# A helical minibinder against a cyanobacterial PIN domain

The starting design is a 63-residue minibinder that lays two helices against a PIN domain-containing protein from Cyanobacteriota.

Target sequence: MYLLDTDHLTILERGGQDAQILLARLSNINPNEVVATTIVTYEEQTRGWLSFMAKSRSLEAQVEAYQKLQQHIVNFCSIPVIGFETPAAAIFQNLKKTYPRLGPMDLKIAAIVIANNATLLTRNMSDFSKIKDLKAEDWTINSP

Starting binder sequence: NRSKKMSKKDREIAIRGVRLYLEHGSRSGYFVARKTLQLHDGDISGMSDEDKALVREFQRRTQ

All structures and binding outcomes here are computed predictions, and none has been measured experimentally.

Binder Ser7, Lys9 and Asp10 gather around target Gln20. Further along the first helix, Ile13 rests on target Leu23 and Ala24, and Arg16 reaches target Ser27. The second helix sets Phe31 against target Leu12, Leu26, Val35 and Ile79, with Val32 beside it on target Leu26 and Ser27. Each variant is made from the best design so far, called the template, and compared with it.

## 1. Positions 9, 10, 16 and 27

The binder takes tyrosine in place of Lys9, alanine in place of Asp10, phenylalanine in place of Arg16 and threonine in place of Arg27. In the template, the first two touch target Gln20, Arg16 hydrogen-bonds to the backbone of target Ser27, and Arg27 lies against target Val34.

The variant is inferior by the score. It has no reliable pose, so lost hydrogen bonds from binder Asp10 and Arg16 are only a possible cause.

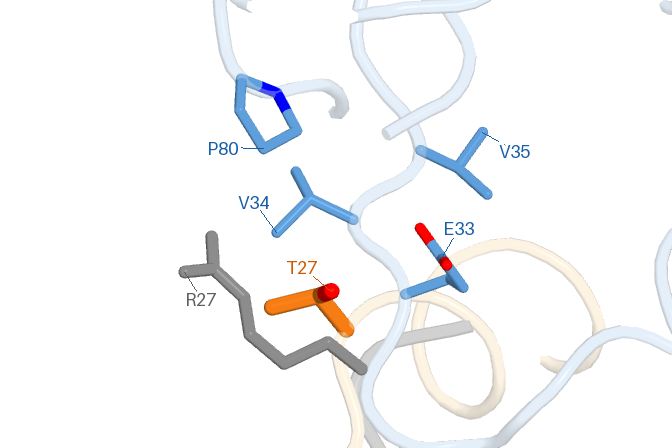
Threonine in place of Arg27 near target Glu33, Val34, Val35 and Pro80, with the old side chain gray, the new one orange and target residues blue. In every panel, a dashed line is a polar contact in that particular model; the text follows the consensus of the predictions, so the two can differ.

## 2. Positions 9, 15, 34 and 40

This variant has alanine in place of Lys9, valine in place of Ile15, glutamine in place of Arg34 and phenylalanine in place of His40. Lys9 leans on target Gln20, Arg34 grazes target Ser78, and the others make no lasting contact.

The combination is predicted to be damaging. The model cannot place it with confidence, and no single replacement can be blamed.

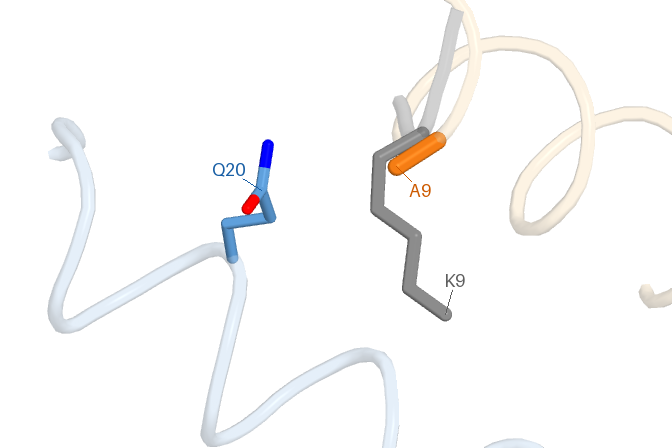
Alanine in place of Lys9 near target Gln20, with the variant laid onto the template's pose.

## 3. Position 16

Lysine goes in place of binder Arg16, which hydrogen-bonds to the backbone of target Ser27.

The replacement is expected to enhance affinity greatly, and the variant becomes the template. Lys16 keeps that bond, settles against target Ser27 and adds a hydrogen bond to target Asn28. Its compact amine probably fits this site better than the broad guanidinium group of arginine.

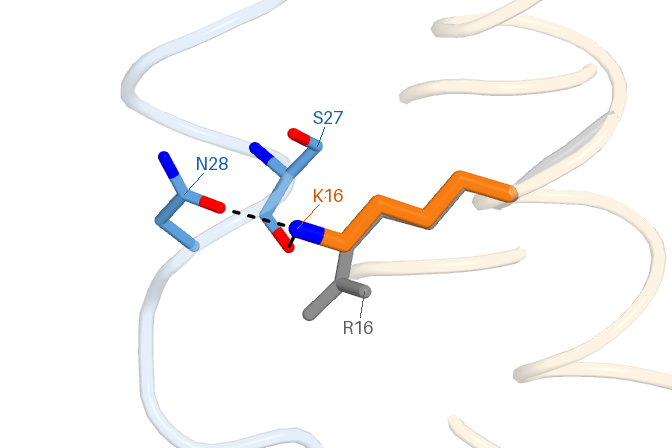
Lysine in place of Arg16, with target Ser27 and Asn28.

## 4. Position 35

Isoleucine stands in place of binder Lys35, which in the current template lies across target Leu12 and Leu23.

The replacement is predicted to be tolerated, without gain, and the template stays. Ile35 touches both leucines and target Ile79, while binder Gln38 gains a hydrogen bond to target Ser78. The hydrocarbon stem of lysine may already supply the packing that matters.

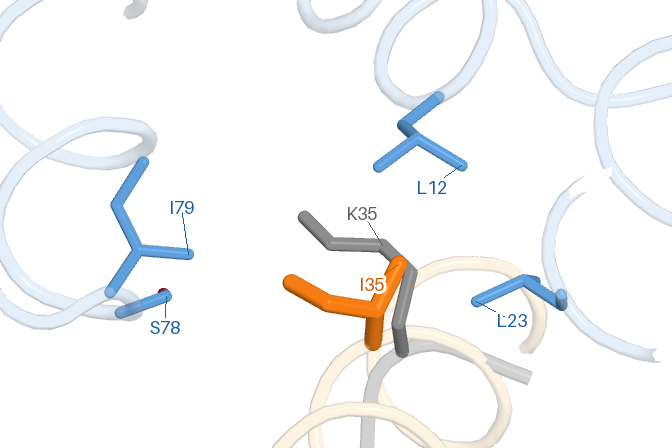
Isoleucine in place of Lys35, with target Leu12, Leu23, Ser78 and Ile79.

## 5. Position 27

The binder receives asparagine in place of Arg27, which rests on target Val34 at the start of the second helix.

By the model, this variant is far more likely to bind, and it becomes the template. Asn27 retains the contact and hydrogen-bonds to the backbone of target Val35, while binder Phe31 now also reaches target Leu4. The short amide appears well sized to fasten this end of the helix to exposed main chain.

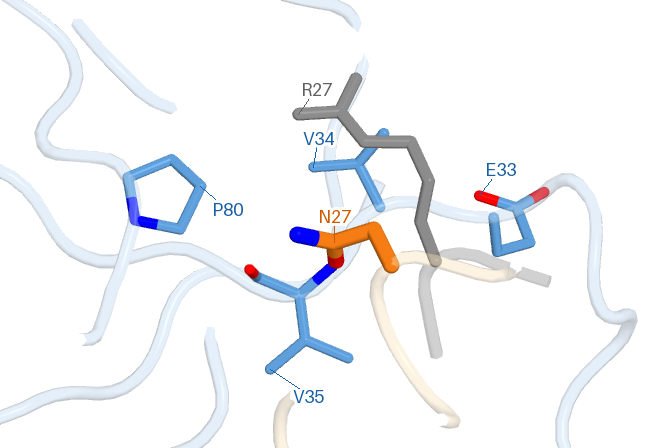
Asparagine in place of Arg27, with target Glu33, Val34, Val35 and Pro80.

## 6. Positions 9, 14, 34 and 42

The replacements are alanine in place of Lys9, leucine in place of Ala14, asparagine in place of Arg34 and alanine in place of Gly42. Lys9 touches target Gln20, Arg34 now hydrogen-bonds to target Ser78, and the others have no steady partner on the target.

The variant is about level by the score and is set aside. Binder Ala9 and Asn34 only brush the former partners, and Leu14 and Ala42 find none. The weakened contacts seem dispensable, although opposing effects could cancel.

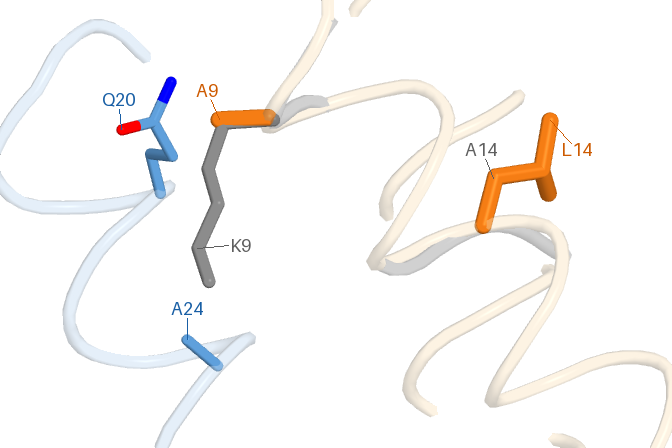
Alanine in place of Lys9 and leucine in place of Ala14, with target Gln20 and Ala24.

## 7. Positions 9, 28, 31 and 34

Here the binder has isoleucine in place of Lys9, alanine in place of Ser28, tyrosine in place of Phe31 and asparagine in place of Arg34. The old residues meet, respectively, target Gln20, Ile29, the hydrophobic patch around Leu26, and Ser78.

The set is computed to be favorable, and all four replacements enter the template. Ile9 stays on target Gln20, Ala28 touches target Ile29 and Val35, and Asn34 skims target Ser78. Tyr31 keeps target Leu12, Leu26 and Ile79 but releases Leu4 and Val35.

Elsewhere, binder Leu20 and His24 arrive on target Ser27 and Pro31. Binder Ser7 and Ser26 lose their hydrogen bonds to target Gln20 and Pro31, and Lys35 leaves target Leu12. A subtle reseating that improves nonpolar packing may explain the gain, but no one replacement can be credited.

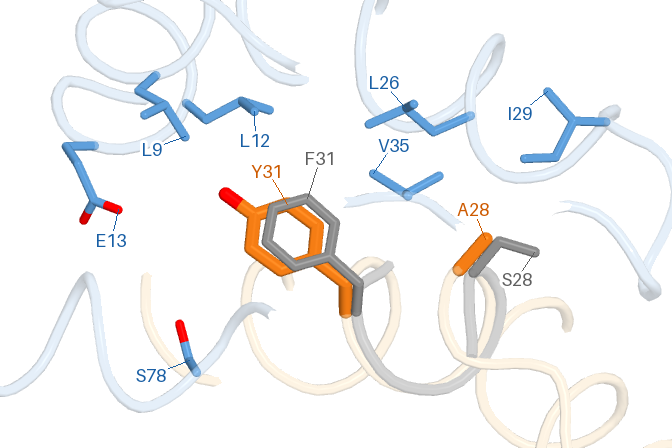
Tyrosine in place of Phe31 and alanine in place of Ser28, with target residues including Leu12, Leu26, Ile29 and Val35.

## 8. Position 38

Tyrosine goes in place of binder Gln38, which only grazes target Gln71 and Asn75.

Predicted affinity is essentially unchanged, so glutamine stays. Tyr38 hydrogen-bonds to target Glu13 and lies against it and Gln71, while binder Lys35 regains target Leu12. The contacts do not explain why this brings no benefit.

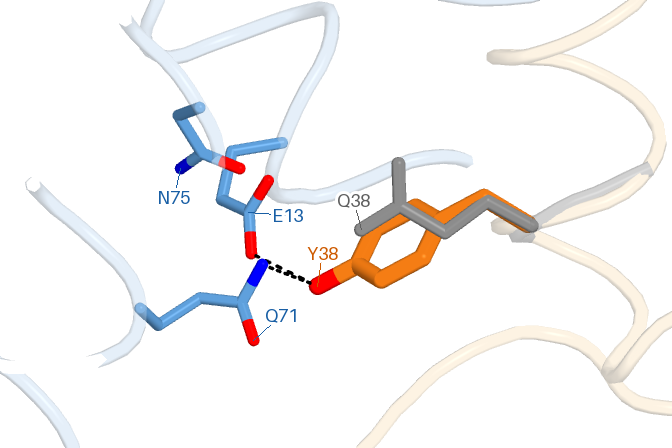
Tyrosine in place of Gln38, with target Glu13, Gln71 and Asn75.

## 9. Position 28

This variant carries leucine in place of binder Ala28, whose methyl group sits against target Ile29 and Val35.

The replacement is computed to be unfavorable. Leu28 keeps both partners and adds target Leu26, but binder Tyr31 trades that residue for target Val35. Binder Leu20 and His24 lose their contacts as the hydrogen bonds from Ser7 and Ser26 return. The larger side chain probably wedges the binder out of the template's seating.

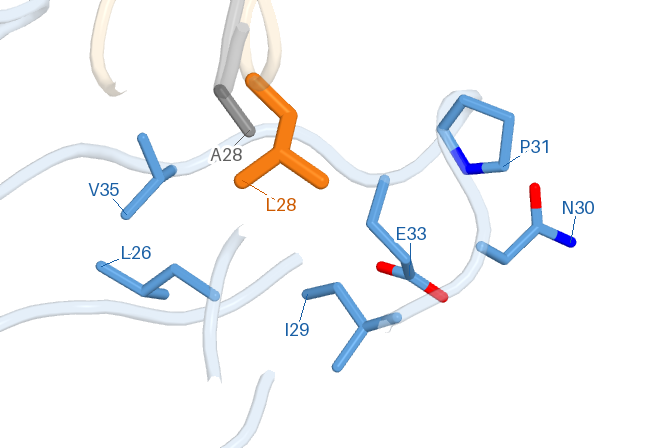
Leucine in place of Ala28, with target residues including Leu26, Ile29, Pro31 and Val35.

## 10. Position 4

Proline stands in place of binder Lys4, a loop residue with no lasting hold on the target.

The change is predicted to be tolerated but brings no advantage, and it is not retained. Pro4 likewise makes no steady contact, so stiffening this loop seems to matter little.

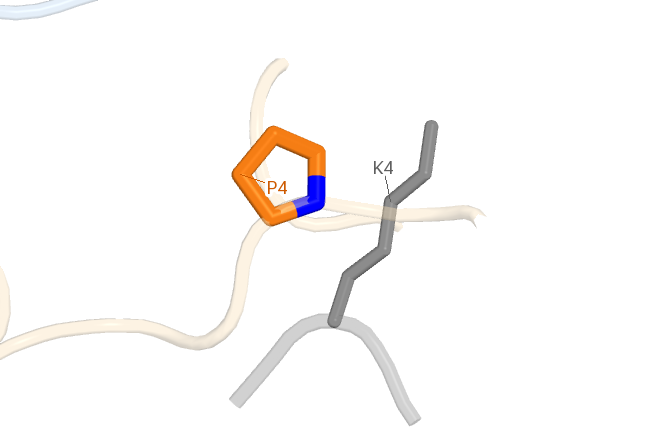
Proline in place of Lys4, with no target residue near enough to be drawn.

## 11. Position 39

The binder takes glutamine in place of Leu39, which covers target Gly15.

This replacement is expected to reduce affinity, even though Gln39 stays on the glycine and adds a hydrogen bond to the backbone of target Leu12. That bond may not repay the cost of stripping water from the amide.

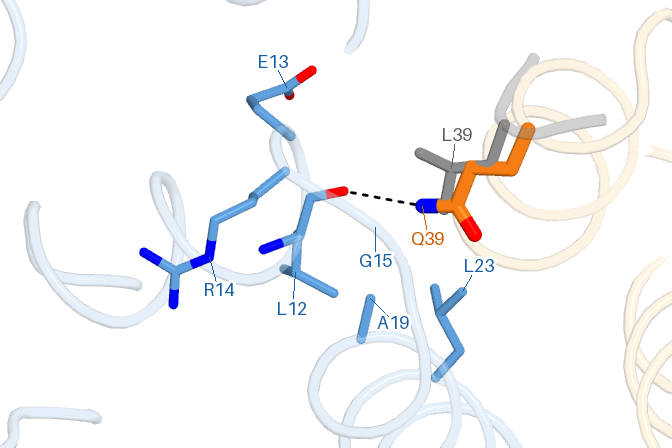
Glutamine in place of Leu39, with target residues including Leu12, Gly15, Ala19 and Leu23.

## 12. Positions 20, 32, 36 and 39

The variant combines serine in place of Leu20, phenylalanine in place of Val32, lysine in place of Thr36 and valine in place of Leu39. Leu20 touches target Ser27, and Val32 nestles among target Leu23, Leu26 and Ser27. Thr36 brushes target Leu23, and Leu39 covers target Gly15.

The result is far inferior by the score, and the binder adopts another pose. Phe32 moves to target Leu4, Val35, Ile79 and Pro80, and Val39 to target Pro31. Ser20 scarcely reaches target Val74 and Asn75, and Lys36 has no steady partner. The ring may be too large for the valine's site, though the other replacements could contribute.

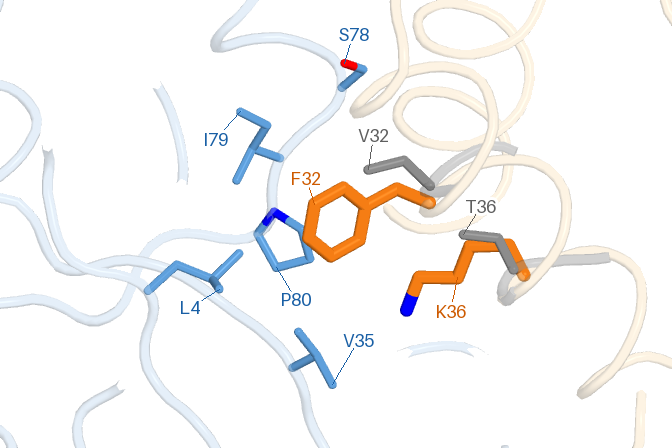
Phenylalanine in place of Val32 and lysine in place of Thr36, with target Leu4, Val35, Ser78, Ile79 and Pro80 and the template laid onto the variant's pose.

## 13. Position 24

Leucine goes in place of binder His24, which leans on target Pro31.

By the model, binding is about as likely as before, and histidine remains. Leu24 meets the same proline, suggesting that either side chain offers adequate surface for this contact.

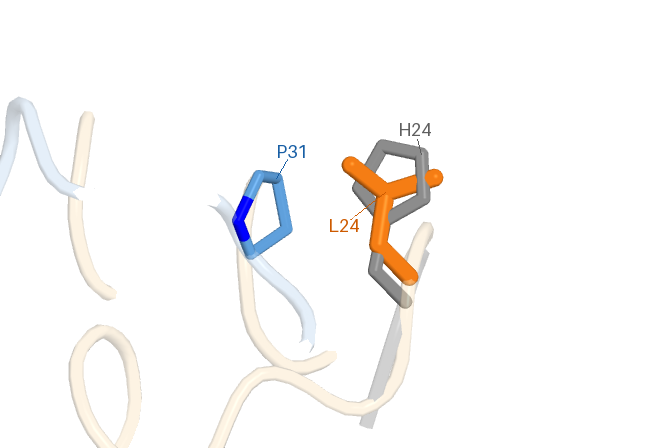
Leucine in place of His24, with target Pro31.

## 14. Position 27

Glutamate stands in place of binder Asn27, which touches target Val34 and hydrogen-bonds to the backbone of target Val35.

The replacement is predicted to be damaging. Glu27 loses both contacts and merely grazes target Pro31. Binder Leu20, Ala28 and Tyr31 part from target Ser27, Val35 and Leu26, respectively, although binder Ser26 recovers its hydrogen bond. Glutamate, like arginine, may be too long here, and its carboxylate cannot donate a hydrogen bond as an amide can.

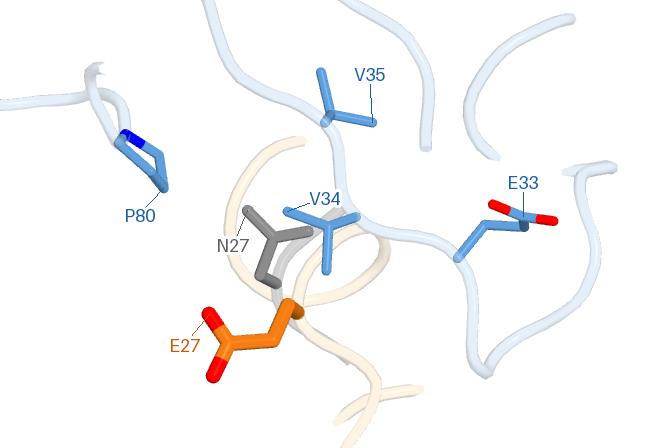
Glutamate in place of Asn27, with target Glu33, Val34, Val35 and Pro80.

## 15. Position 32

The binder receives leucine in place of Val32, which sits against target Leu23, Leu26 and Ser27.

The model makes this variant far less likely to bind. Leu32 keeps the same partners, yet binder Ile13, Leu20 and His24 lose touch with target Gln20, Ser27 and Pro31, respectively. The hydrogen bonds from binder Ser7 and Ser26 return, as they do with leucine at position 28. The longer side chain probably props the first helix away from the target.

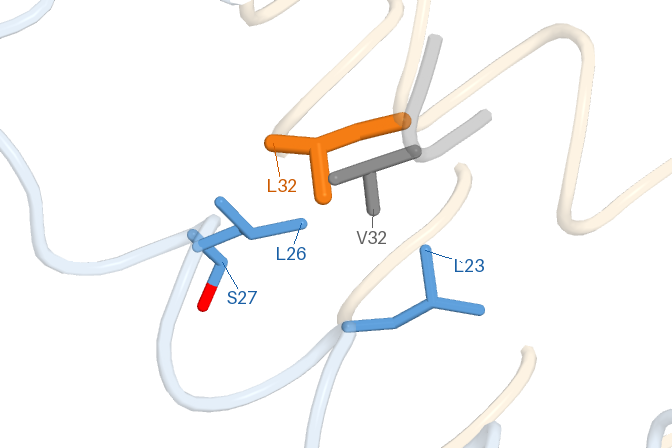
Leucine in place of Val32, with target Leu23, Leu26 and Ser27.

## 16. Positions 16, 20, 28 and 35

This variant has tyrosine in place of Lys16, threonine in place of Leu20, leucine in place of Ala28 and tyrosine in place of Lys35. Lys16 bonds to target Ser27 and Asn28, and Leu20 touches target Ser27. Ala28 meets target Ile29 and Val35, and Lys35 rests on target Leu23.

The combination is computed to be strongly unfavorable, and no dependable pose emerges. Leucine at position 28 is unfavorable alone, and losing the bonds of Lys16 plausibly adds to the harm.

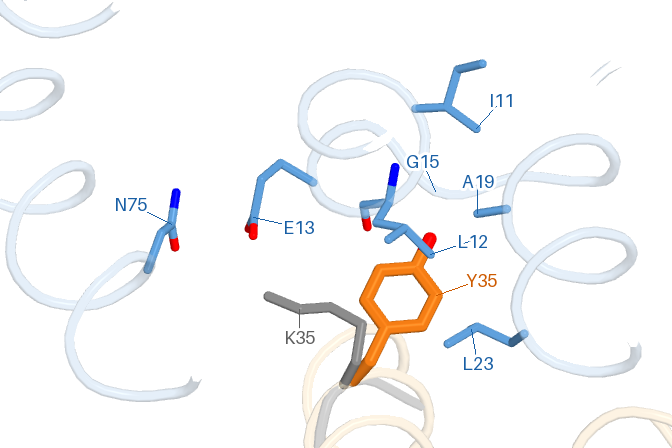
Tyrosine in place of Lys35 near target Leu12, Glu13, Ala19 and Leu23, with the variant laid onto the template's pose.

## 17. Position 10

Tyrosine goes in place of binder Asp10, a hydrogen-bond partner of target Gln20.

The variant is inferior by the score. Tyr10 lies against target Gln20 and hydrogen-bonds to the target backbone at Gly16 and Gln20, while binder Gln38 gains a bond to target Asn75. These added contacts leave the decline unexplained.

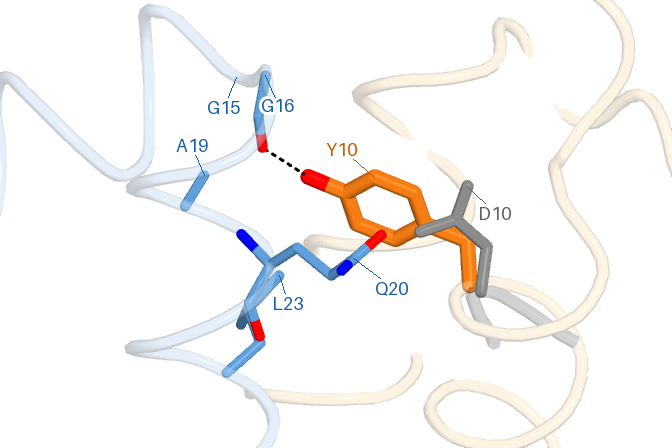
Tyrosine in place of Asp10, with target Gly15, Gly16, Ala19, Gln20 and Leu23.

## What the target wants from a binder

The best design overall is variant 7: NRSKKMSKIDREIAIKGVRLYLEHGSNAGYYVANKTLQLHDGDISGMSDEDKALVREFQRRTQ

It differs from the start at Ile9, Lys16, Asn27, Ala28, Tyr31 and Asn34. It is far superior to the start by the score, and its interface is predicted with confidence.

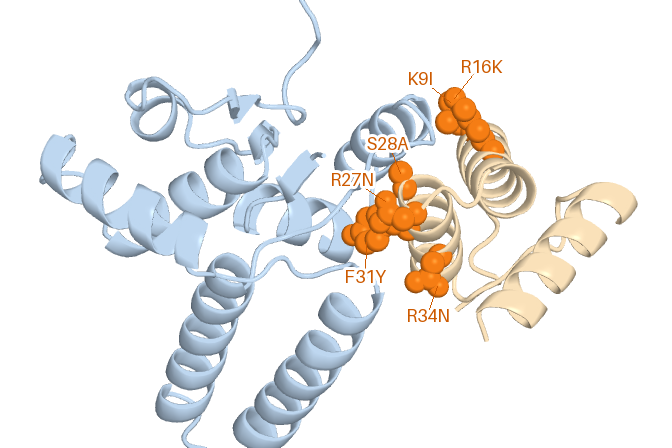
The whole final complex, with the target pale blue, the binder pale orange and the side chains that differ from the start as orange spheres.

The predictions favor a closely fitted nonpolar center: an aromatic ring at binder position 31 over target Leu12, Leu26 and Ile79, flanked by a small residue at 28 and valine at 32. The clearest gains come from two polar anchors, binder Lys16 on target Ser27 and Asn28, and binder Asn27 on the backbone of target Val35. Each is computed to do far better than arginine.

Binder Ile13 and Leu20 extend the packing along the first helix. At the edges, the model prefers leucine to glutamine at position 39 and aspartate to tyrosine at 10, while positions 4, 24, 35 and 38 accept the single replacements tried. It disfavors extra bulk at 28 and especially 32, and long charged side chains at 27. An added contact is no guarantee of better predicted binding, particularly when the side chain that makes it unseats its neighbors.